# A nanobody against a CBS domain-containing protein

The target was a CBS domain-containing protein from Desulfovibrionaceae: MLDLLRAWDLAQEDLLILRPDEDLASAVRKLLERAESHPGSPCGIVEDENGRFLGTLSTHRALRAIGGAIEKAGIFESSRQIDVDRAVHALCRMVGGHTVRDHMFTRVLEVAPHTPLPEILRRFADNMGHFAVVTEAGRALGLLELDDVFKTFAASMLSERPINC

The starting binder was this nanobody: QVQLQESGGGLVQPGGSLRLSCAASGSISNITSMGWYRQAPGKQREQVATIKTSGSTLYADSVKGRFTISRDNAKNTVYLQMNSLKPEDTAVYYCNAGLKLLPFLWSGSWGQGTQVTVSS

Structure prediction before any mutation:
């Protein structure tokens, strides 16, 4: 049962596609819209003009962009009083003008479509990421979430019947 | 319970063609994919071609360009058109149906197998 499932079977095929030259604000809007229509944390697949996979942009990566700007600005290390809310808002507006390429994650866990579920689990256990991308010949075919892989094994672990008839 | 009925196997010369069929019946509403696996003597069963209800397909590298999977949704039947057959394609071919019983609970059903022999 679990040994018959592959990356291709589990992967989300309805992908949010982003362009590397797209501004971050536009990408964030698309992530928010996807979160309204799809369960789980949204993640965008970044592709070049030829459809080649470049990386991912998750909500975590977008927040990391803002957090990096806050850290670089030194807002919380000043001894003088400042209007933190206005400063953070200005930084968010500035970061929104950055590109997806500036903030996308490129060291993505990639798995082949035929990769069996136990190997997918091993790959996730050995990595710090929450997503893997199913790729073939440089193209993204689907997205795997760590939570979906976990829930699949959890369902098997908690099941009292090994055969569903 | 899902039942799978296979047909279309046989003996064929190298370079020939065969068309396998697999009809699904029973509790078919949970089927998310159907396809074909094969097992040659002394080898592990391997995936050949699978098609999702979405129309998305997955082929083994060894059959790409030679085999075509298709689905007739009205008949709940999948077909495997096997062209340019090679002796290495000799195996028992099993139909498989993938089922999603609950959001994260997968199951499967298998046909009885049909022999394909490619020999001169």

Residues are numbered sequentially along each chain, without an antibody numbering scheme. All structures and outcomes here were computed, not measured in an assay.

The nanobody's CDR2 lay against the target's Trp8, Glu13, Pro113 and His114, while its CDR3 reached Leu5, Leu10 and the helix carrying Asp148 and Lys151. Each trial mutated the template, meaning the best binder so far.

## Trial 1: S54A, S56L, L58K

In CDR2, Ser54 and Ser56 hydrogen-bonded to target Glu13, and Leu58 packed against target Trp8, Pro113 and His114. With these mutations applied, predicted binding weakened sharply. No reliable pose emerged. Losing both hydroxyls and putting a charge against the rings could each have contributed.

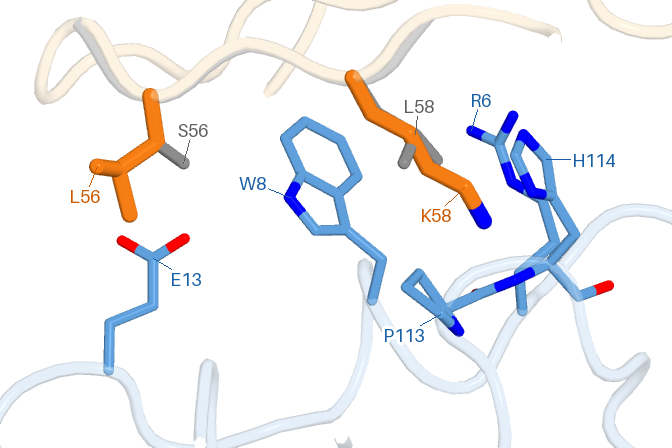
L58K and S56L laid onto the template's pose near target Trp8, Glu13 and His114, with old side chains gray, new ones orange and target residues blue. Throughout, dashed lines are the polar contacts of just the one model drawn; the discussion ignores those that don't recur across predictions.

## Trial 2: K52S, S54D, T57W, F104P

Binder Lys52 packed on target Trp8, hydrogen-bonded to its backbone and formed a salt bridge with Glu13, Ser54's partner. Thr57 grazed Trp8, and Phe104 rested on target Asp148 and Lys151. When the mutations were introduced, the modelled complex was far weaker. Its geometry was uncertain, but removing a positive charge and adding a negative one plausibly disfavored Glu13.

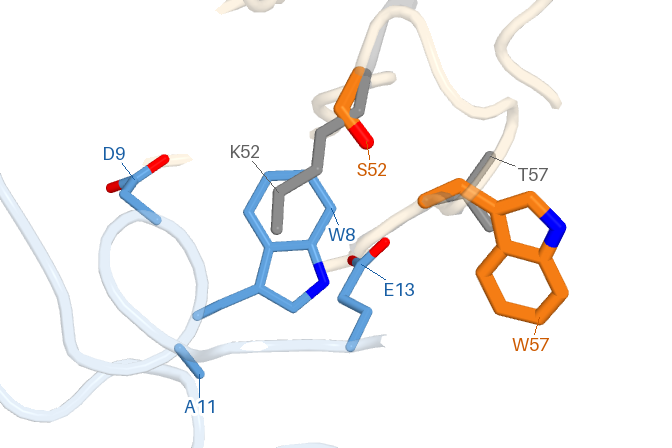
K52S and T57W laid onto the template's pose near target Trp8 and Glu13.

## Trial 3: T50Q, S56I, T57Y

Binder Thr50 packed on target Trp8, Thr57 brushed it, and Ser56 bonded to Glu13. The mutant's predicted binding was greatly diminished. It could not be placed reliably. Isoleucine cannot replace serine's hydrogen bond, though the other mutations may also have mattered.

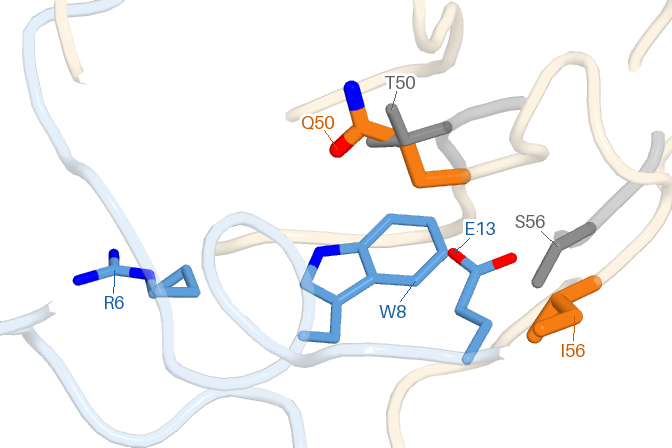
S56I and T50Q near target Arg6, Trp8 and Glu13.

## Trial 4: S56K, Y59R, L101T

Besides Ser56's bond to target Glu13, binder Tyr59 made a backbone hydrogen bond to target His114; Leu101 had no steady partner. With these mutations, binding was expected to weaken greatly. No dependable pose remained. Lysine complements glutamate in charge, but may have been too long here.

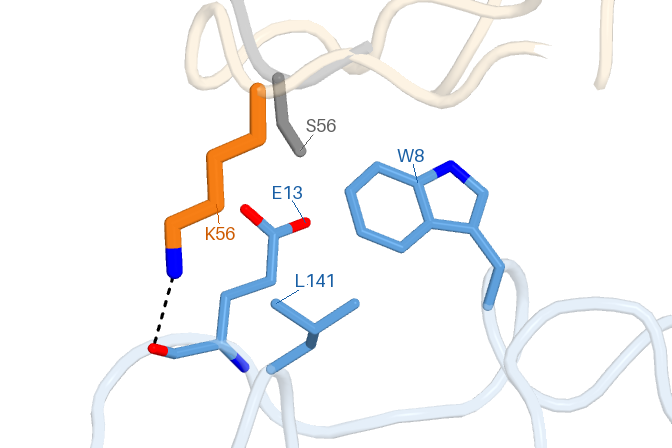
S56K near target Trp8, Glu13 and Leu141.

## Trial 5: L58S, Y59H, W106I, S107Q

Binder Leu58 and Tyr59 both met target His114. In CDR3, Trp106 covered target Leu5 and Leu10, and Ser107 skimmed Met1 and Asn164. The computed complex was much weaker, with no settled arrangement. Shrinking positions 58 and 106 probably sacrificed hydrophobic packing in both loops.

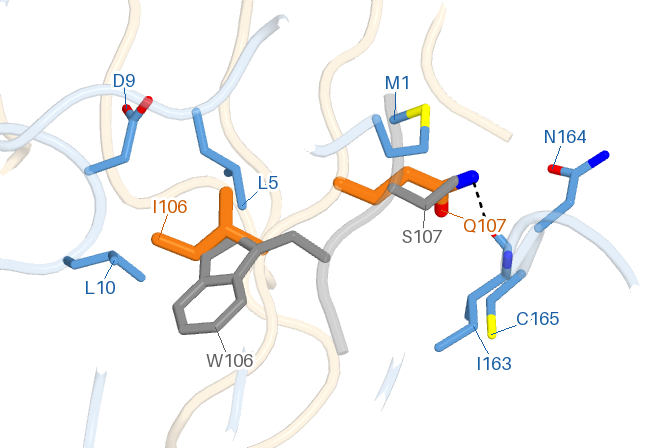
W106I and S107Q near target Met1, Leu5, Leu10 and Asn164.

## Trial 6: T57Q, L58F, F104I, S107R

Binder Thr57 and Ser107 made only glancing contacts, whereas Leu58 packed by target Trp8 and Phe104 by target Lys151. Predicted binding was severely diminished. The pose was unresolved, so no cause could be assigned, although both packing residues stayed hydrophobic, hinting that shape mattered.

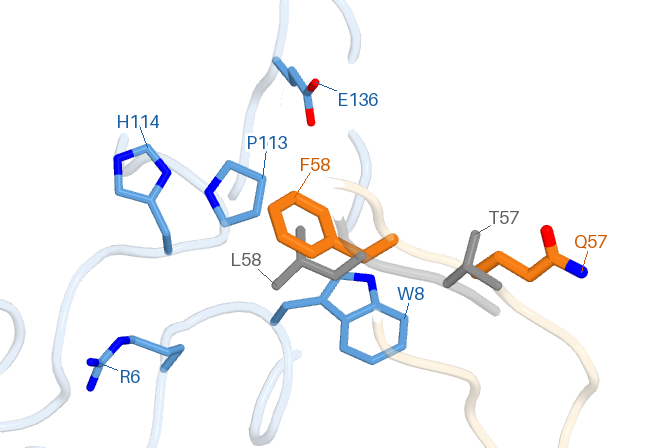
L58F and T57Q near target Trp8, Pro113 and His114.

## Trial 7: T50W, W106L

Binder Thr50 touched target Trp8, and Trp106 lay over target Leu5 and Leu10. With both replaced, predicted binding fell steeply, leaving no trustworthy pose. Either the new ring crowded Trp8 or leucine covered too little surface; this trial could not distinguish them.

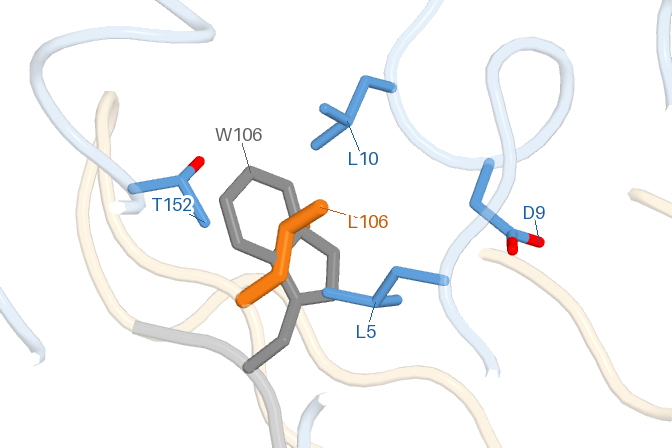
W106L near target Leu5, Leu10 and Thr152.

## Trial 8: F104Y

Binder Phe104 packed against target Asp148 and Lys151. With tyrosine introduced, the modelled complex was essentially no different in strength. Tyr104 kept that packing and hydrogen-bonded to Asp148, perhaps only replacing a bond to water. The template was unchanged.

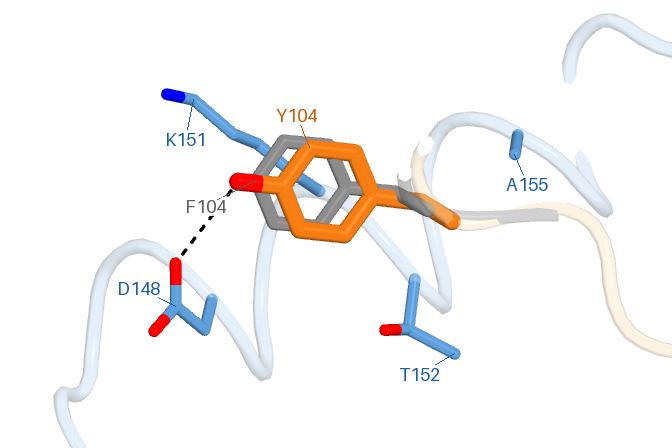
F104Y near target Asp148 and Lys151.

## Trial 9: T50W

Binder Thr50 offered target Trp8 only a small side chain. The mutant's predicted binding was enhanced, and it became the template. Trp50 packed on both Trp8 and target Arg6, as suits a broad ring that can lie against aromatic and guanidinium groups. Binder Gln47 and Leu58 also gained contact with Arg6, and Ser33 with Trp8. This result pointed to W106L as the likely liability in trial 7.

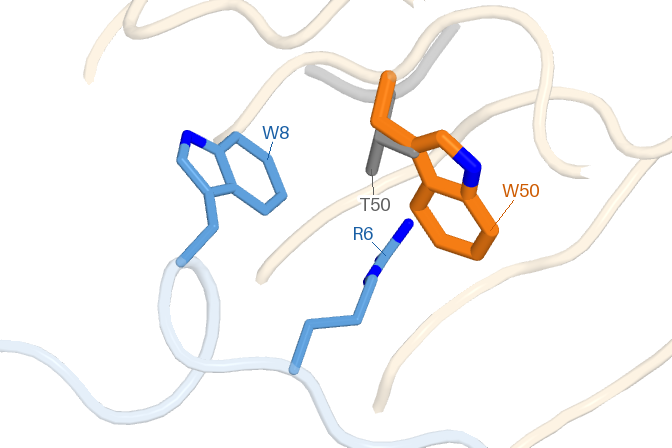
T50W near target Arg6 and Trp8.

## Trial 10: S29D, G98L, F104Y, S107G

Binder Ser29 in CDR1 and Gly98 in CDR3 lacked steady contacts, Phe104 lay on target Asp148 and Lys151, and Ser107 grazed Met1. With the mutations applied, predicted binding strengthened, and all were carried forward. Leu98 now packed on target Leu5 and Asp9, while the others added no contacts and binder Ser56 lost a hydrogen bond to Trp8. Filling the space beside glycine was a plausible cause, though never tested alone.

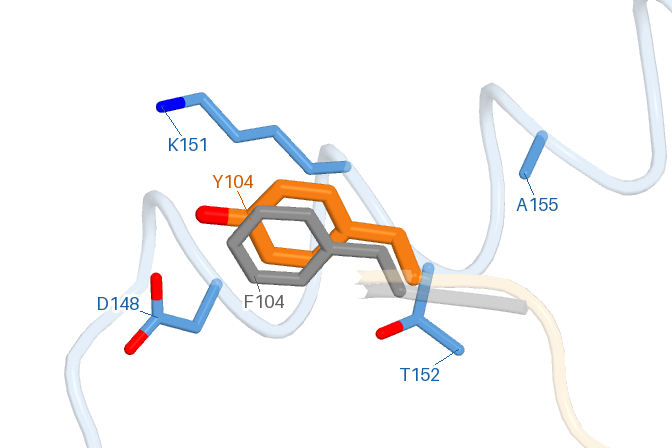
F104Y near target Asp148, Lys151 and Thr152.

## Trial 11: G108I

Binder Gly108 in CDR3 scarcely reached target Met1. With isoleucine introduced, the computed complex was about as tight as before, so the template stayed. Ile108 packed on Met1, but a possibly mobile chain end may offer little reward.

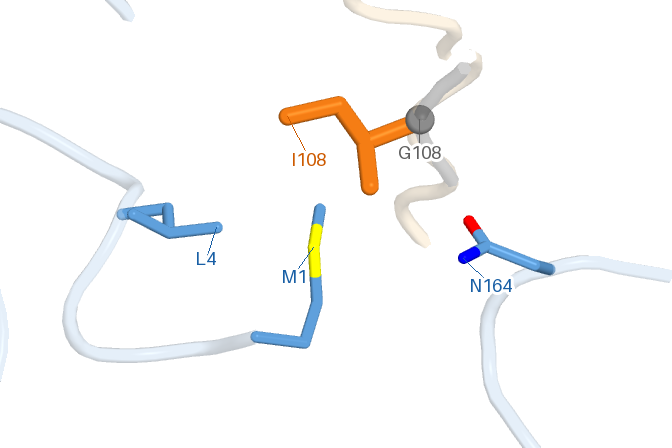
G108I near target Met1, Leu4 and Asn164.

## Trial 12: S33V, K52W, Y104H

Binder Ser33 packed on target Trp8, Lys52 engaged both Trp8 and Glu13, and Tyr104 sat against target Asp148 and Lys151. The mutant's expected binding was drastically diminished. No credible pose was found. As in trial 2, losing Lys52's salt bridge was a reasonable but unproven explanation.

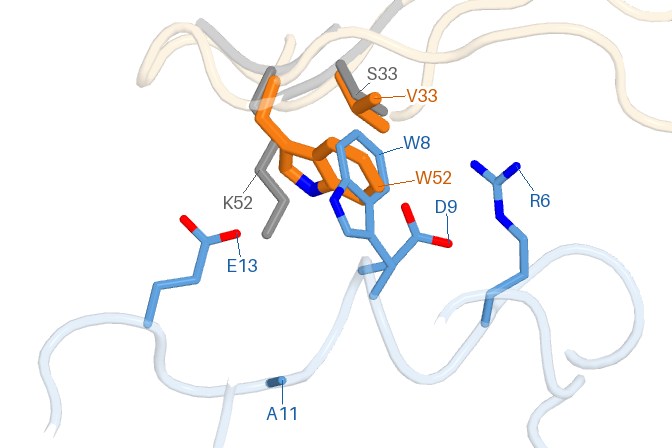
K52W and S33V laid onto the template's pose near target Trp8 and Glu13.

## Trial 13: K100L, W106Y, G108I

In CDR3, Lys100 had no steady partner, Trp106 covered target Leu5 and Leu10, and Gly108 brushed Met1. With these mutations, binding was predicted to strengthen, giving a new template. Tyr106 kept both leucine contacts and added target Thr152, Ile108 packed on target Leu4, and Leu100 stayed clear. Binder Leu105 shifted from target Ile163 to Ala155. Since G108I alone had been neutral, the gain probably needed at least one companion mutation. Unlike the aliphatic residues tried at 106, tyrosine preserved a flat ring.

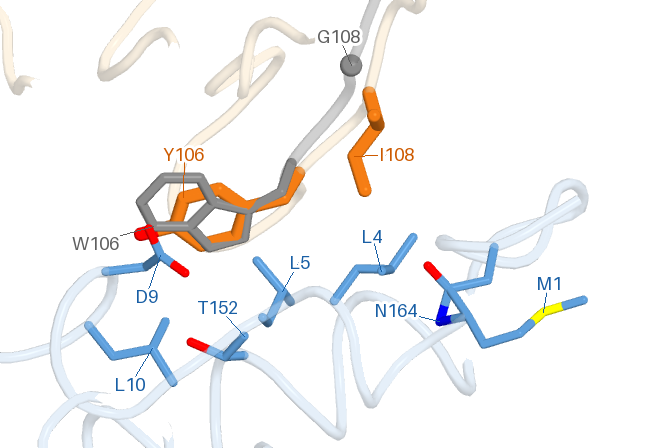
W106Y and G108I near target Leu4, Leu5, Leu10 and Thr152.

## Trial 14: S56R, T57S

Binder Ser56 hydrogen-bonded to target Glu13, and Thr57 lightly touched Trp8. Once they were replaced, the modelled complex was far weaker, and the mutations were dropped. Arg56 did form a salt bridge with Glu13, but Ser57 made no steady contact. Despite new packing on target Met1, Leu4 and Arg6, binder Ser33 left Trp8 and Tyr106 left Leu10. Arginine's bulk may have shifted the interface, consistent with every larger residue tried at 56.

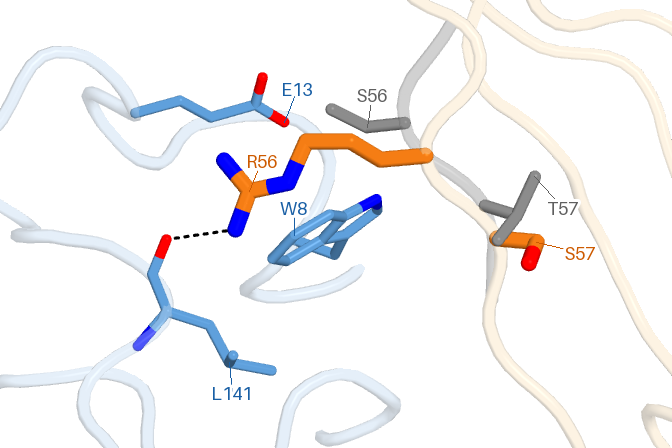
S56R and T57S near target Trp8 and Glu13.

## Trial 15: Y104R

In the current template, Tyr104 packed on target Asp148 and Lys151 and hydrogen-bonded to Asp148. The mutant's predicted binding was greatly diminished, so tyrosine stayed. Arg104 formed a salt bridge with Asp148 but brought its positive charge beside Lys151. Repulsion and the lost ring probably outweighed the new ion pair.

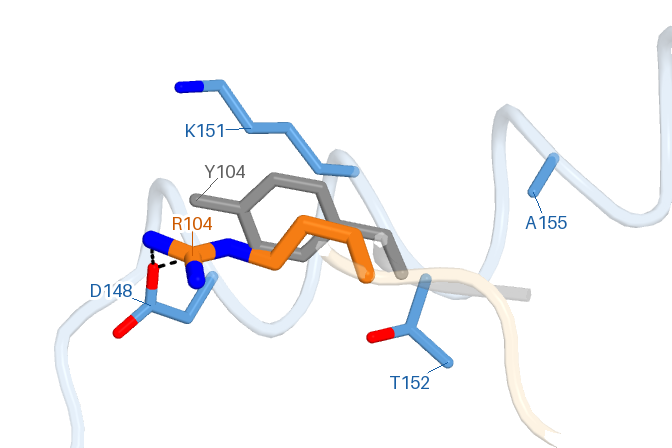
Y104R near target Asp148 and Lys151.

## Trial 16: N30L, N96T

Neither Asn30 in CDR1 nor Asn96 at the base of CDR3 steadily touched the target. With both mutated, predicted binding strengthened, and the pair was kept. The new residues also stayed clear, and the only gain was binder Gln47 packing on target Arg6. The contacts did not readily explain the improvement.

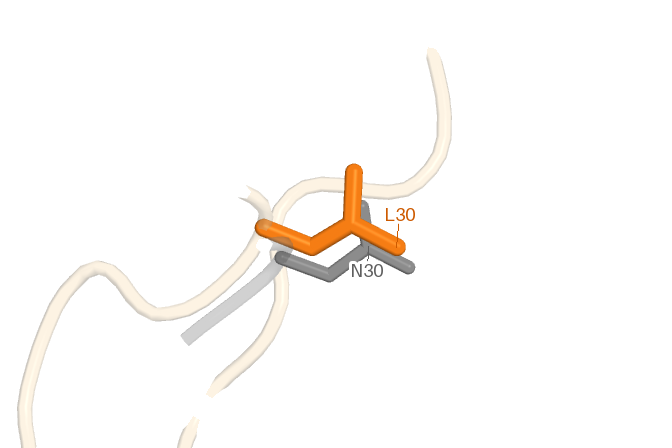
N30L, with no target residue close enough to be drawn.

## The final design

Trial 16 gave the best design overall: QVQLQESGGGLVQPGGSLRLSCAASGSIDLITSMGWYRQAPGKQREQVAWIKTSGSTLYADSVKGRFTISRDNAKNTVYLQMNSLKPEDTAVYYCTALLLLLPYLYGISWGQGTQVTVSS

It carried S29D, N30L, T50W, N96T, G98L, K100L, F104Y, W106Y, S107G and G108I. Its interface was confidently modelled, and its predicted binding far exceeded the starting binder's.

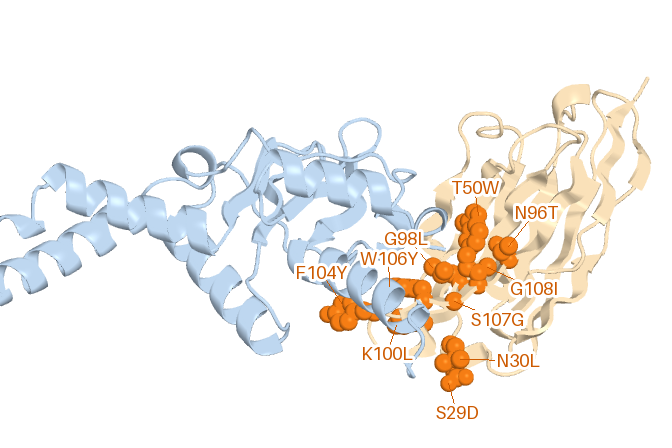
The final complex, target pale blue and binder pale orange, with side chains that differ from the start as orange spheres.

## What this target wants

The predictions favored surrounding target Trp8 and Arg6 with tryptophan at binder position 50, the only gain isolated to one mutation, and leucine at 58. At target Glu13, they favored Lys52 with the small hydroxyls of Ser54 and Ser56. Binder Gln47 and Tyr59's backbone held target His114, and Lys64 paired with target Glu136, though these contacts were not tested individually.

In CDR3, the predictions favored phenylalanine or tyrosine at 104 against target Asp148 and Lys151, and an aromatic at 106 over target Leu5 and Leu10. Hydrophobic residues at 98, 105 and 108 extended that packing.

They disfavored arginine at 104 and, on evidence from combined mutations, bulk at 56, replacing Lys52 or Leu58, and aliphatic residues at 106. A new salt bridge did not ensure better predicted binding when the side chain's size or its other neighbors were unsuitable.